# Mutations in an antibody Fv against a DUF4873 domain protein

The starting design was an antibody Fv with no reliably defined position on its target, a DUF4873 domain-containing protein from Mycobacteriaceae. All structures and binding effects described here were computed, and none was tested experimentally.

Target: MTAHDDGVYAGPASLVVDDQRHPVRIRLTGHLNAFDGHYHWQGTVHDAPAEVKAGRAVVLCIGDRDAPARLLEHTAAGDLMISGTGCPPFWP

Starting design: VH: QVQLVQSGAEVKKPGASVKVSCKAFGYTSTDSDTHWVRQAPGQGLEWVGWIDLEKGDTRYAQKFQGRVTMTRDTSISTAYMELSRLRSDDTAVYYCARGSEYFRRAFGSWGQGTMVTVSS VL: DIQMTQSPSSVSASVGDRVTIACQASQYIDLYLNWYQQRPGKAPQLLIYAAEFRRSGVPSRFSGSGSGTDFTLTINSLQPEDFATYYCQQAGGNPFTFGGGTKLEIK

Predicted complex (target, then binder):
């Protein structure tokens, strides 16, 4: 059995912040962190509207799955970075 | 948002069964899980189980396995919970609940509750 | 099943006080912890979801925090309408389970 240490998701998603749902596109990768025993995932948010600001806590929704996350700084290309821990919303 | 309306209060004798309904209004087809939670008088909240209205899949708390059956009628957006072989300690208000629009694992919508009294 | 231990079971406080209610999970649940308020004779109402997010319409004096196994609900500057029972609920594993509740009595 091959270990599934990294997940990749690229596609549509929603961010919930200030009780508003914002459609976005997102690219995520993740891994099991051996030191803390928890899954970590991170990536970039594309097409976020201007009112969705860096530094905010959000709920990330992909299909029927959701997870709390935090928006980080922008990349050099201008996309928002996002990270979370625990069960990611892109697992089957 | 979605409004949940439950069937009326029931008085039952030990050994009988009760079936409670929970009808959804306010139209949302994407949040299909209906949870059942009960509360004995003066006590806390206890999860009974859930049903997926679309697929009919169920899961029950182990305490209720073998005595509870959850069903649905998708044509009228209604979930049902039936509890059999009733005992006096099944006396409680039974609530149905659905996930919040913003976090489906939180119960954002609750029915008004159905009092079930089991007495000899 | 994940057991939720909630403390205290009751607390008396005055209008304007700060109250902290604790909830502990028997297993790691990350941030999947919700808080409910229940007034006498009413169904529970969702206050806080995913540990820290206030539901729309919930006053800012309510805040949630914590992760992993230890969580708190804090009510700053208590108001008379905050007299109720508060429940935590874990959503990290099936079946979902509730804490035993905390009855808040206002002096």
């Amino acid at each position: 059995m091959t270990a599934h240490d990294d997940g990749v998701y690229a596609g549509p998603a929603s961010l919930v912040v200030d009780d508003q749902r914002h459609p976005v596109r997102i690219r995520l990768t993740g891994h099991l962190n051996a030191f803390d025993g928890h899954y970590h995932w991170q990536g970039t948010v594309h097409d976020a509207p201007a009112e969705v600001k860096a530094g905010r806590a959000v709920v990330l929704c992909i299909g029927d799955r959701d997870a709390p996350a935090r928006l980080l700084e922008h990349t050099a290309a201008g996309d928002l970075m996002i990270s979370g821990t625990g069960c990611p919303p892109f697992w089957p | 948002q979605v409004q949940l309306v439950q069937s009326g209060a029931e008085v039952k004798k030990p050994g009988a069964s009760v079936k409670v309904s929970c009808k959804a209004f306010g139209y949302t087809s994407t949040d299909s899980d209906t949870h059942w939670v009960r509360q004995a008088p003066g006590q806390g909240l206890e999860w009974v189980g859930w049903i997926d209205l679309e697929k009919g899949d169920t899961r029950y708390a182990q305490k209720f396995q073998g005595r509870v059956t959850m069903t649905r009628d998708t044509s009228i957006s209604t979930a049902y919970m039936e509890l059999s072989r009733l005992r006096s300690d099944d006396t409680a208000v039974y609530y149905c609940a659905r996930g919040s629009e913003y976090f489906r694992r939180a119960f954002g919508s609750w029915g008004q509750g159905t009092m079930v009294t089991v007495s000899s | 099943d994940i057991q939720m231990t909630q403390s205290p079971s009751s607390v008396s406080a005055s209008v304007g006080d700060r109250v902290t209610i604790a909830c502990q999970a028997s297993q790691y649940i990350d941030l999947y912890l919700n808080w409910y308020q229940q007034r006498p004779g009413k169904a529970p109402q969702l206050l806080i979801y995913a540990a820290e997010f206030r539901r729309s319409g919930v006053p800012s004096r309510f805040s949630g925090s914590g992760s992993g196994t230890d969580f708190t609900l804090t009510i700053n500057s208590l108001q008379p309408e905050d007299f109720a029972t508060y429940y935590c609920q874990q959503a990290g594993g099936n079946p979902f389970t509730f804490g035993g509740g905390t009855k808040l009595e206002i002096k």

The prefixes H: and L: mark the binder's heavy and light chains, and numbering is sequential along each chain. Each variant was built from, and compared with, the incumbent, the best design so far.

## L:Leu31Arg/L:Glu52Tyr

These mutations added a positive charge to CDR-L1 and removed a negative one from CDR-L2, at positions whose contacts were unknown. The variant scored below the starting design, which remained the incumbent. Its placement was also uncertain, so the shift in charge was only a possible cause.

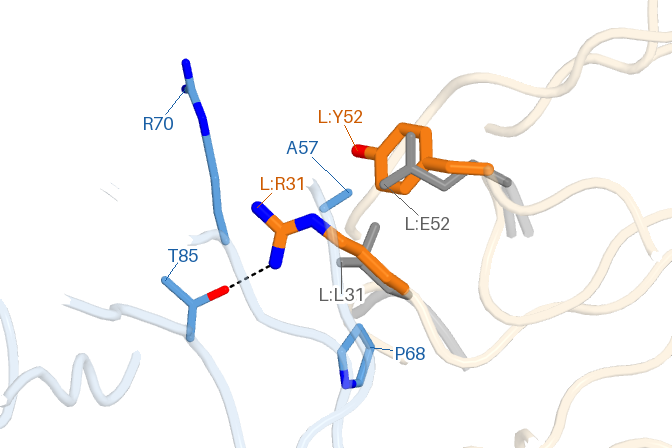
L:Leu31Arg/L:Glu52Tyr, with old side chains gray, new ones orange, and target Ala57, Pro68, Arg70 and Thr85 blue. Here and below, any dashes link polar atoms that lie close in one sampled model; the discussion ignores those that don't recur across predictions.

## L:Tyr32Trp/L:Tyr49His

A CDR-L1 tyrosine became the bulkier tryptophan, and a framework tyrosine became the smaller histidine. The pair was predicted to destabilize the complex. No dependable contacts emerged to show whether either ring size mattered.

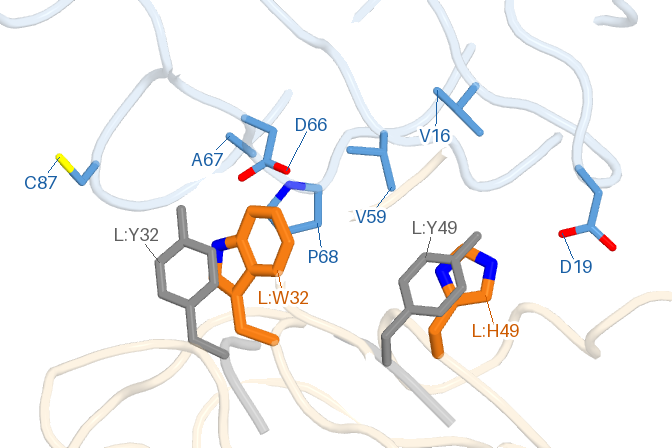
L:Tyr32Trp/L:Tyr49His with target residues including Asp19, Val59 and Pro68.

## L:Tyr32His/L:Tyr49Phe

Here the CDR-L1 ring became smaller and more polar, while the framework ring lost only its hydroxyl. This variant was expected to be a weaker binder than the incumbent. Both sites stayed aromatic, but the Fv's position remained unresolved and offered no explanation.

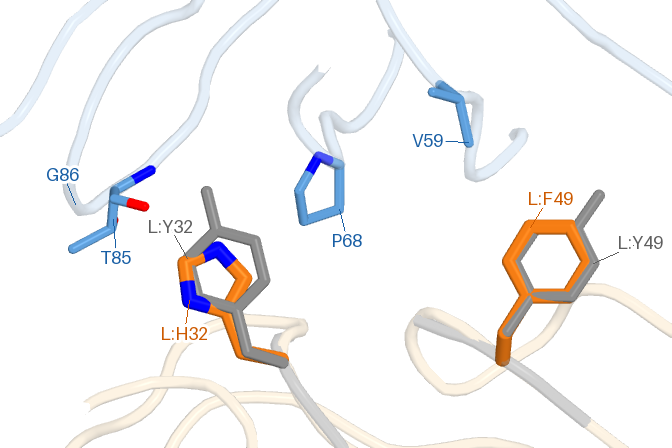
L:Tyr32His/L:Tyr49Phe with target Val59, Pro68, Thr85 and Gly86, the old binder superimposed on the new pose.

## H:Tyr102Asp/H:Phe103Met

Adjacent aromatic residues in CDR-H3 gave way to a short acid and a flexible thioether. The result scored below the incumbent. Neither new side chain could be assigned a target partner, and their effects could not be separated.

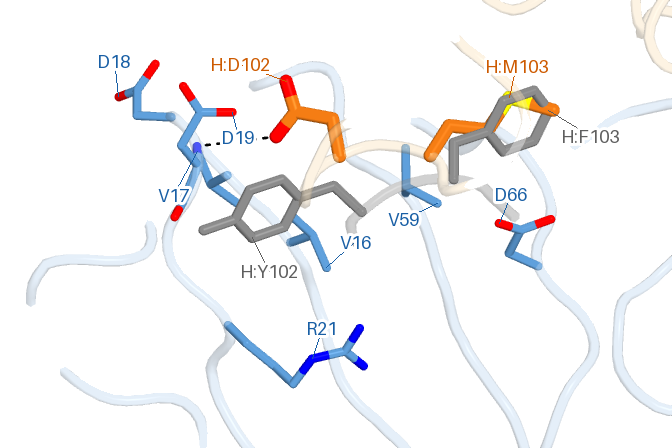
H:Tyr102Asp/H:Phe103Met with target residues including Asp19, Arg21, Val59 and Asp66.

## H:Arg104Leu/L:Asp30Phe

Hydrophobic side chains replaced a CDR-H3 arginine and a CDR-L1 aspartate. Together they were predicted to destabilize the complex. Both replacements gave up side-chain hydrogen bonding, although the model was too uncertain to identify a lost bond.

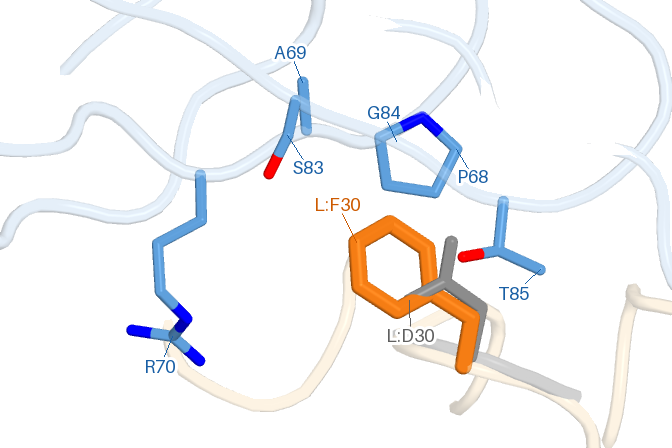
L:Asp30Phe with target residues including Pro68, Arg70 and Thr85, the old binder superimposed on the new pose.

## L:Tyr28Leu/L:Asp30Asn

Within CDR-L1, an aromatic side chain became aliphatic and an acid became its neutral amide. A weaker binder was expected. The ring, the charge or both may have been useful, but no settled binding geometry supported a choice.

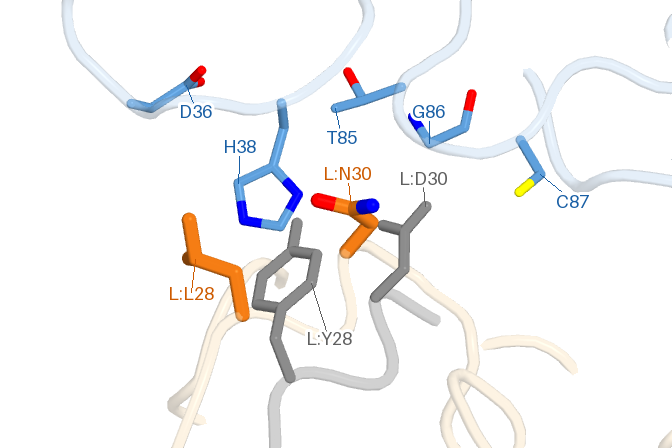
L:Tyr28Leu/L:Asp30Asn with target Asp36, His38, Thr85, Gly86 and Cys87.

## H:Arg105His/L:Tyr28Gln

A CDR-H3 arginine became a shorter, mostly neutral histidine, and the same CDR-L1 tyrosine became glutamine. The variant scored below the incumbent. Its contacts were undetermined, though the result again fitted a preference for a ring at L:28.

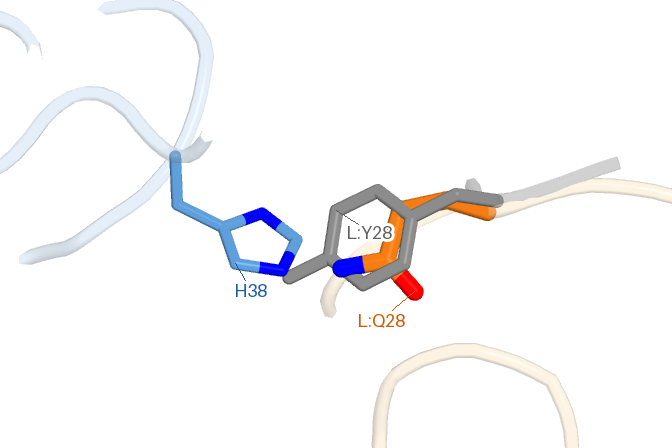
L:Tyr28Gln with target His38.

## L:Ala50Ser/L:Arg55Gly

CDR-L2 gained a hydroxyl at one position and lost its entire side chain at another. These mutations were predicted to destabilize the complex. Glycine may have loosened the loop, a conjecture that the poorly defined interface could not confirm.

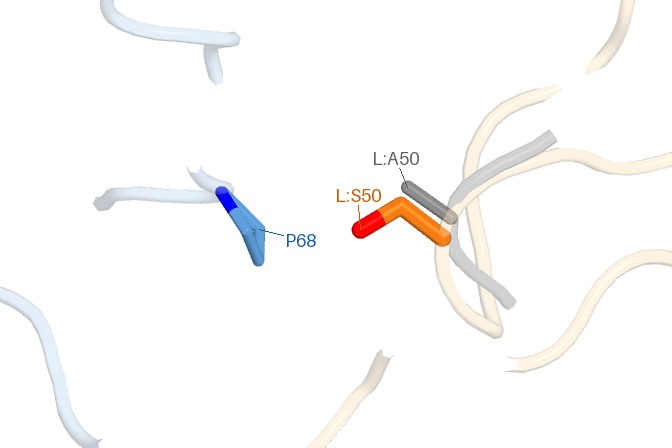
L:Ala50Ser with target Pro68.

## L:Tyr32Asn/L:Tyr49Asn

Asparagine replaced both the CDR-L1 and framework tyrosines, retaining hydrogen-bonding groups while removing the rings. The variant was expected to be a weaker binder. It too lacked a clear placement, but three unfavorable replacements of this pair suggested that at least one position preferred tyrosine.

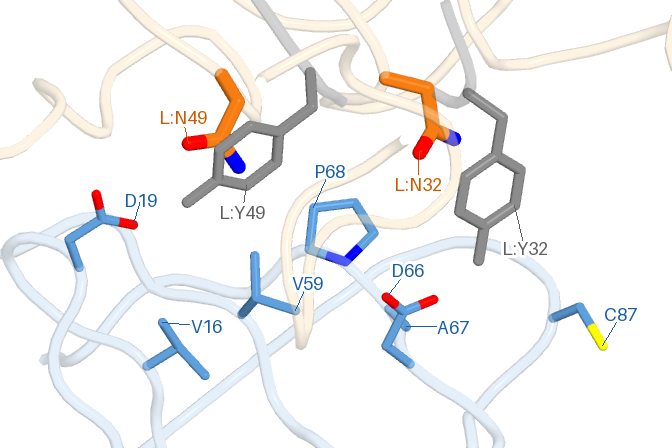
L:Tyr32Asn/L:Tyr49Asn with target residues including Asp19, Val59 and Pro68.

## H:Lys55Asn/L:Asp30Ser

A CDR-H2 lysine and the CDR-L1 aspartate became smaller, neutral polar residues. This combination scored below the incumbent. No contacts could be trusted, although loss of the acid was common to all three variants at L:30.

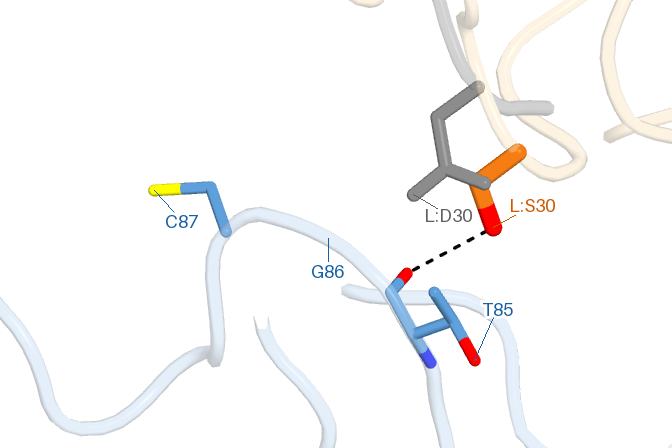
L:Asp30Ser with target Thr85, Gly86 and Cys87.

## H:Phe103Ser/L:Tyr28Glu

Rings in CDR-H3 and CDR-L1 were exchanged for a small alcohol and an acid. The exchange was predicted to destabilize the complex. Reduced packing surface would fit the earlier results at both positions, but the Fv's orientation stayed ambiguous.

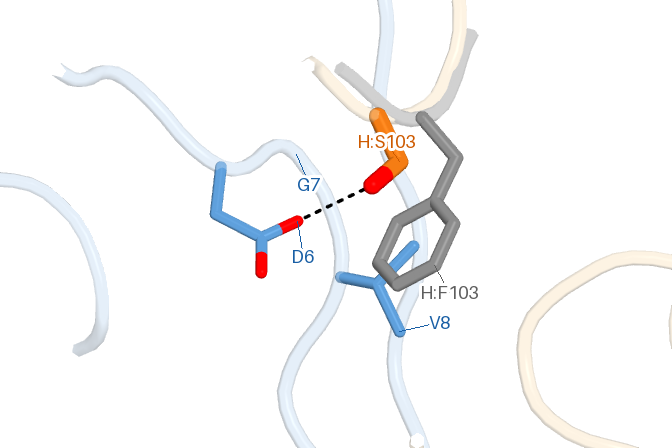
H:Phe103Ser with target Asp6, Gly7 and Val8, the old binder superimposed on the new pose.

## L:Tyr32Phe/L:Arg54Lys

Two conservative mutations removed a hydroxyl from CDR-L1 and swapped one basic residue for another in CDR-L2. The variant scored below the starting design, still the incumbent. The hydroxyl or the guanidinium group may have mattered, though no reliable interface showed how.

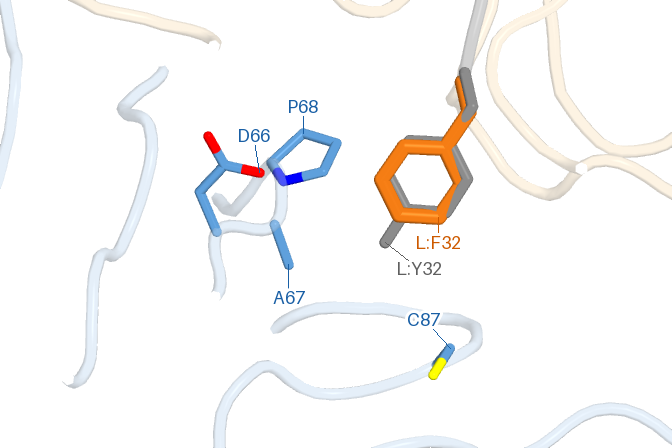
L:Tyr32Phe with target Asp66, Ala67, Pro68 and Cys87.

## H:Tyr102Ser/L:Gly92Tyr

A CDR-H3 tyrosine shrank to serine, while a CDR-L3 glycine grew to tyrosine. Neither original residue had established contacts. The variant was expected to be a much stronger binder and became the incumbent, carrying both mutations forward.

The Fv now adopted a defined pose, in which H:Ser102 hydrogen-bonded to target Asp19 and L:Tyr92 made no consistent contact with the target. A short hydroxyl side chain may have reached that carboxylate without crowding it, whereas the aspartate tried earlier would have presented a like charge. Replacing glycine may also have stiffened CDR-L3, so neither mutation could take sole credit.

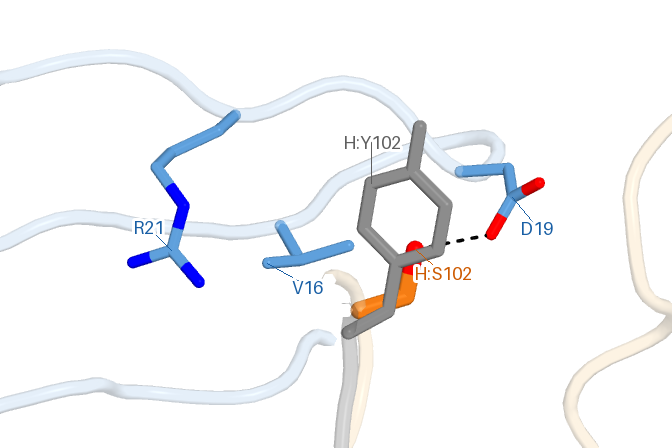
H:Tyr102Ser with target Val16, Asp19 and Arg21.

## L:Tyr32Lys/L:Arg55His

Lysine replaced the CDR-L1 tyrosine that rested against target Pro68, and histidine replaced a CDR-L2 arginine that only grazed target Asp19. The variant scored far below the incumbent, and neither mutation was kept.

The defined pose disappeared. Aromatic rings stack well against proline, and a flexible, charged lysine was plausibly a poor substitute. Every variant that replaced L:Tyr32 had lost ground, even with another ring, suggesting that tyrosine's shape and hydroxyl both mattered. Each, however, carried a second mutation.

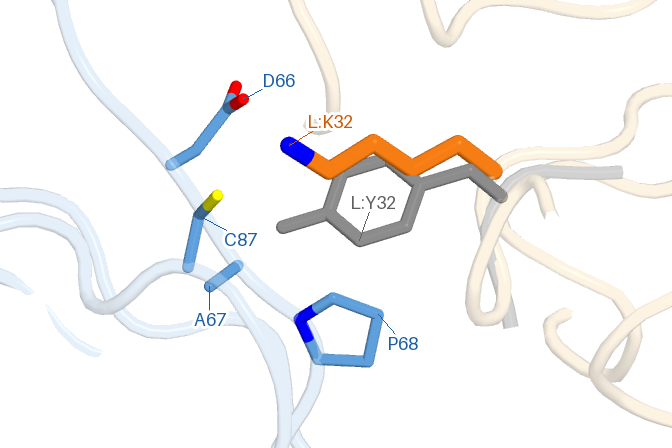
L:Tyr32Lys with target Asp66, Ala67, Pro68 and Cys87.

## L:Phe53Asn/L:Arg55His

The same histidine mutation was paired with asparagine in place of a CDR-L2 phenylalanine that lay along target Ala57, Val58 and Val59. This pair was predicted to stabilize the complex greatly, and the variant became the incumbent.

L:Asn53 hydrogen-bonded to target Arg56 and to the backbones of target Asp18 and Ala57, while L:His55 hydrogen-bonded to target Asp19. An amide both donates and accepts hydrogen bonds, which probably suited this accessible backbone better than a phenyl ring did.

Contacts also shifted elsewhere. H:Phe103 traded packing against target Asp66 for Pro68, and L:Tyr28 gained contact with target Thr85. H:Arg104 moved its hydrogen bond from the backbone of target Gly63 to that of Asp64 and no longer sat near the like charge of target Arg21. Neither mutation was tested alone, but the presence of L:His55 here pointed to lysine as the likelier cause of the preceding loss.

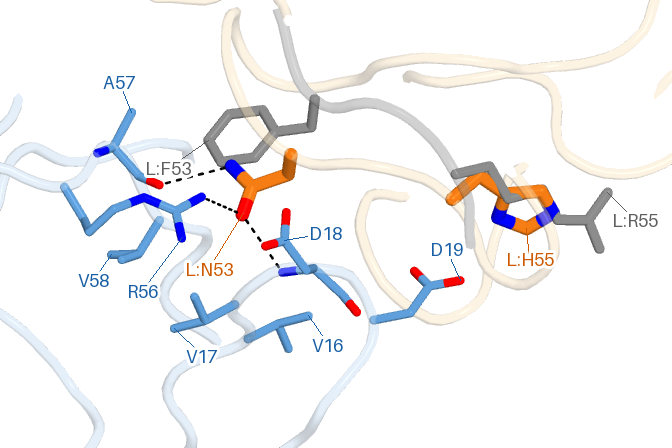
L:Phe53Asn/L:Arg55His with target residues including Asp18, Asp19, Arg56 and Ala57.

## The resulting design

The best design carried H:Tyr102Ser/L:Phe53Asn/L:Arg55His/L:Gly92Tyr. It had a confidently modeled interface and was expected to be a much stronger binder than the starting Fv.

Final design: VH: QVQLVQSGAEVKKPGASVKVSCKAFGYTSTDSDTHWVRQAPGQGLEWVGWIDLEKGDTRYAQKFQGRVTMTRDTSISTAYMELSRLRSDDTAVYYCARGSESFRRAFGSWGQGTMVTVSS VL: DIQMTQSPSSVSASVGDRVTIACQASQYIDLYLNWYQQRPGKAPQLLIYAAENRHSGVPSRFSGSGSGTDFTLTINSLQPEDFATYYCQQAYGNPFTFGGGTKLEIK

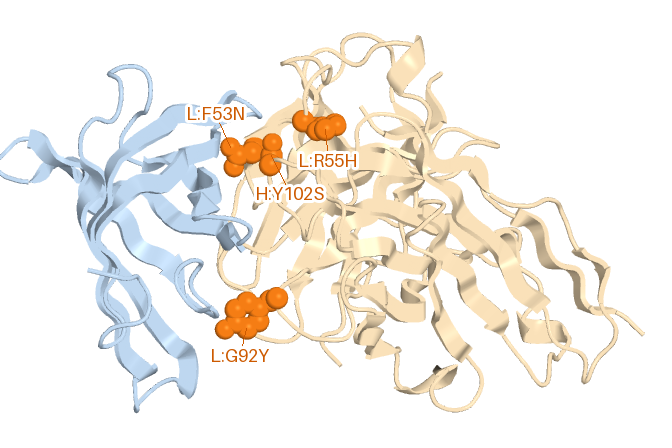
The whole final complex, with the target pale blue, the binder pale orange and side chains that differ from the start as orange spheres.

## What the predictions favored

Around the target's Asp18–Asp19 loop, the predictions favored hydrogen-bonding side chains, most of them compact. H:Ser102, L:Tyr49, L:His55 and L:Ser56 all bonded to target Asp19, and the amide of L:Asn53 linked this loop to the strand bearing target Arg56 and Ala57. Beside it, an acid suited the target's basic patch, where L:Glu52 formed salt bridges with Arg56 and Arg70.

Target Val59 and Pro68 took aromatic or aliphatic partners: H:Phe103 covered both, L:Tyr49 met the valine, and L:Leu31 and L:Tyr32 met the proline. L:Tyr32 and L:Asp30 also hydrogen-bonded to the backbone of target Thr85. In the final model, L:Tyr28 and L:Tyr92 lay against target His38, the latter adding a hydrogen bond, while the basic H:Arg104 engaged the acidic stretch at target Asp64 and Asp66.

The predictions argued against replacing L:Tyr32, particularly with lysine. They also disfavored variants that replaced L:Tyr28, L:Tyr49 or H:Phe103, or removed the charges of L:Asp30, L:Glu52 or H:Arg104. Because all mutations came in pairs and the unfavorable variants lacked defined poses, these preferences for individual positions remained inferences.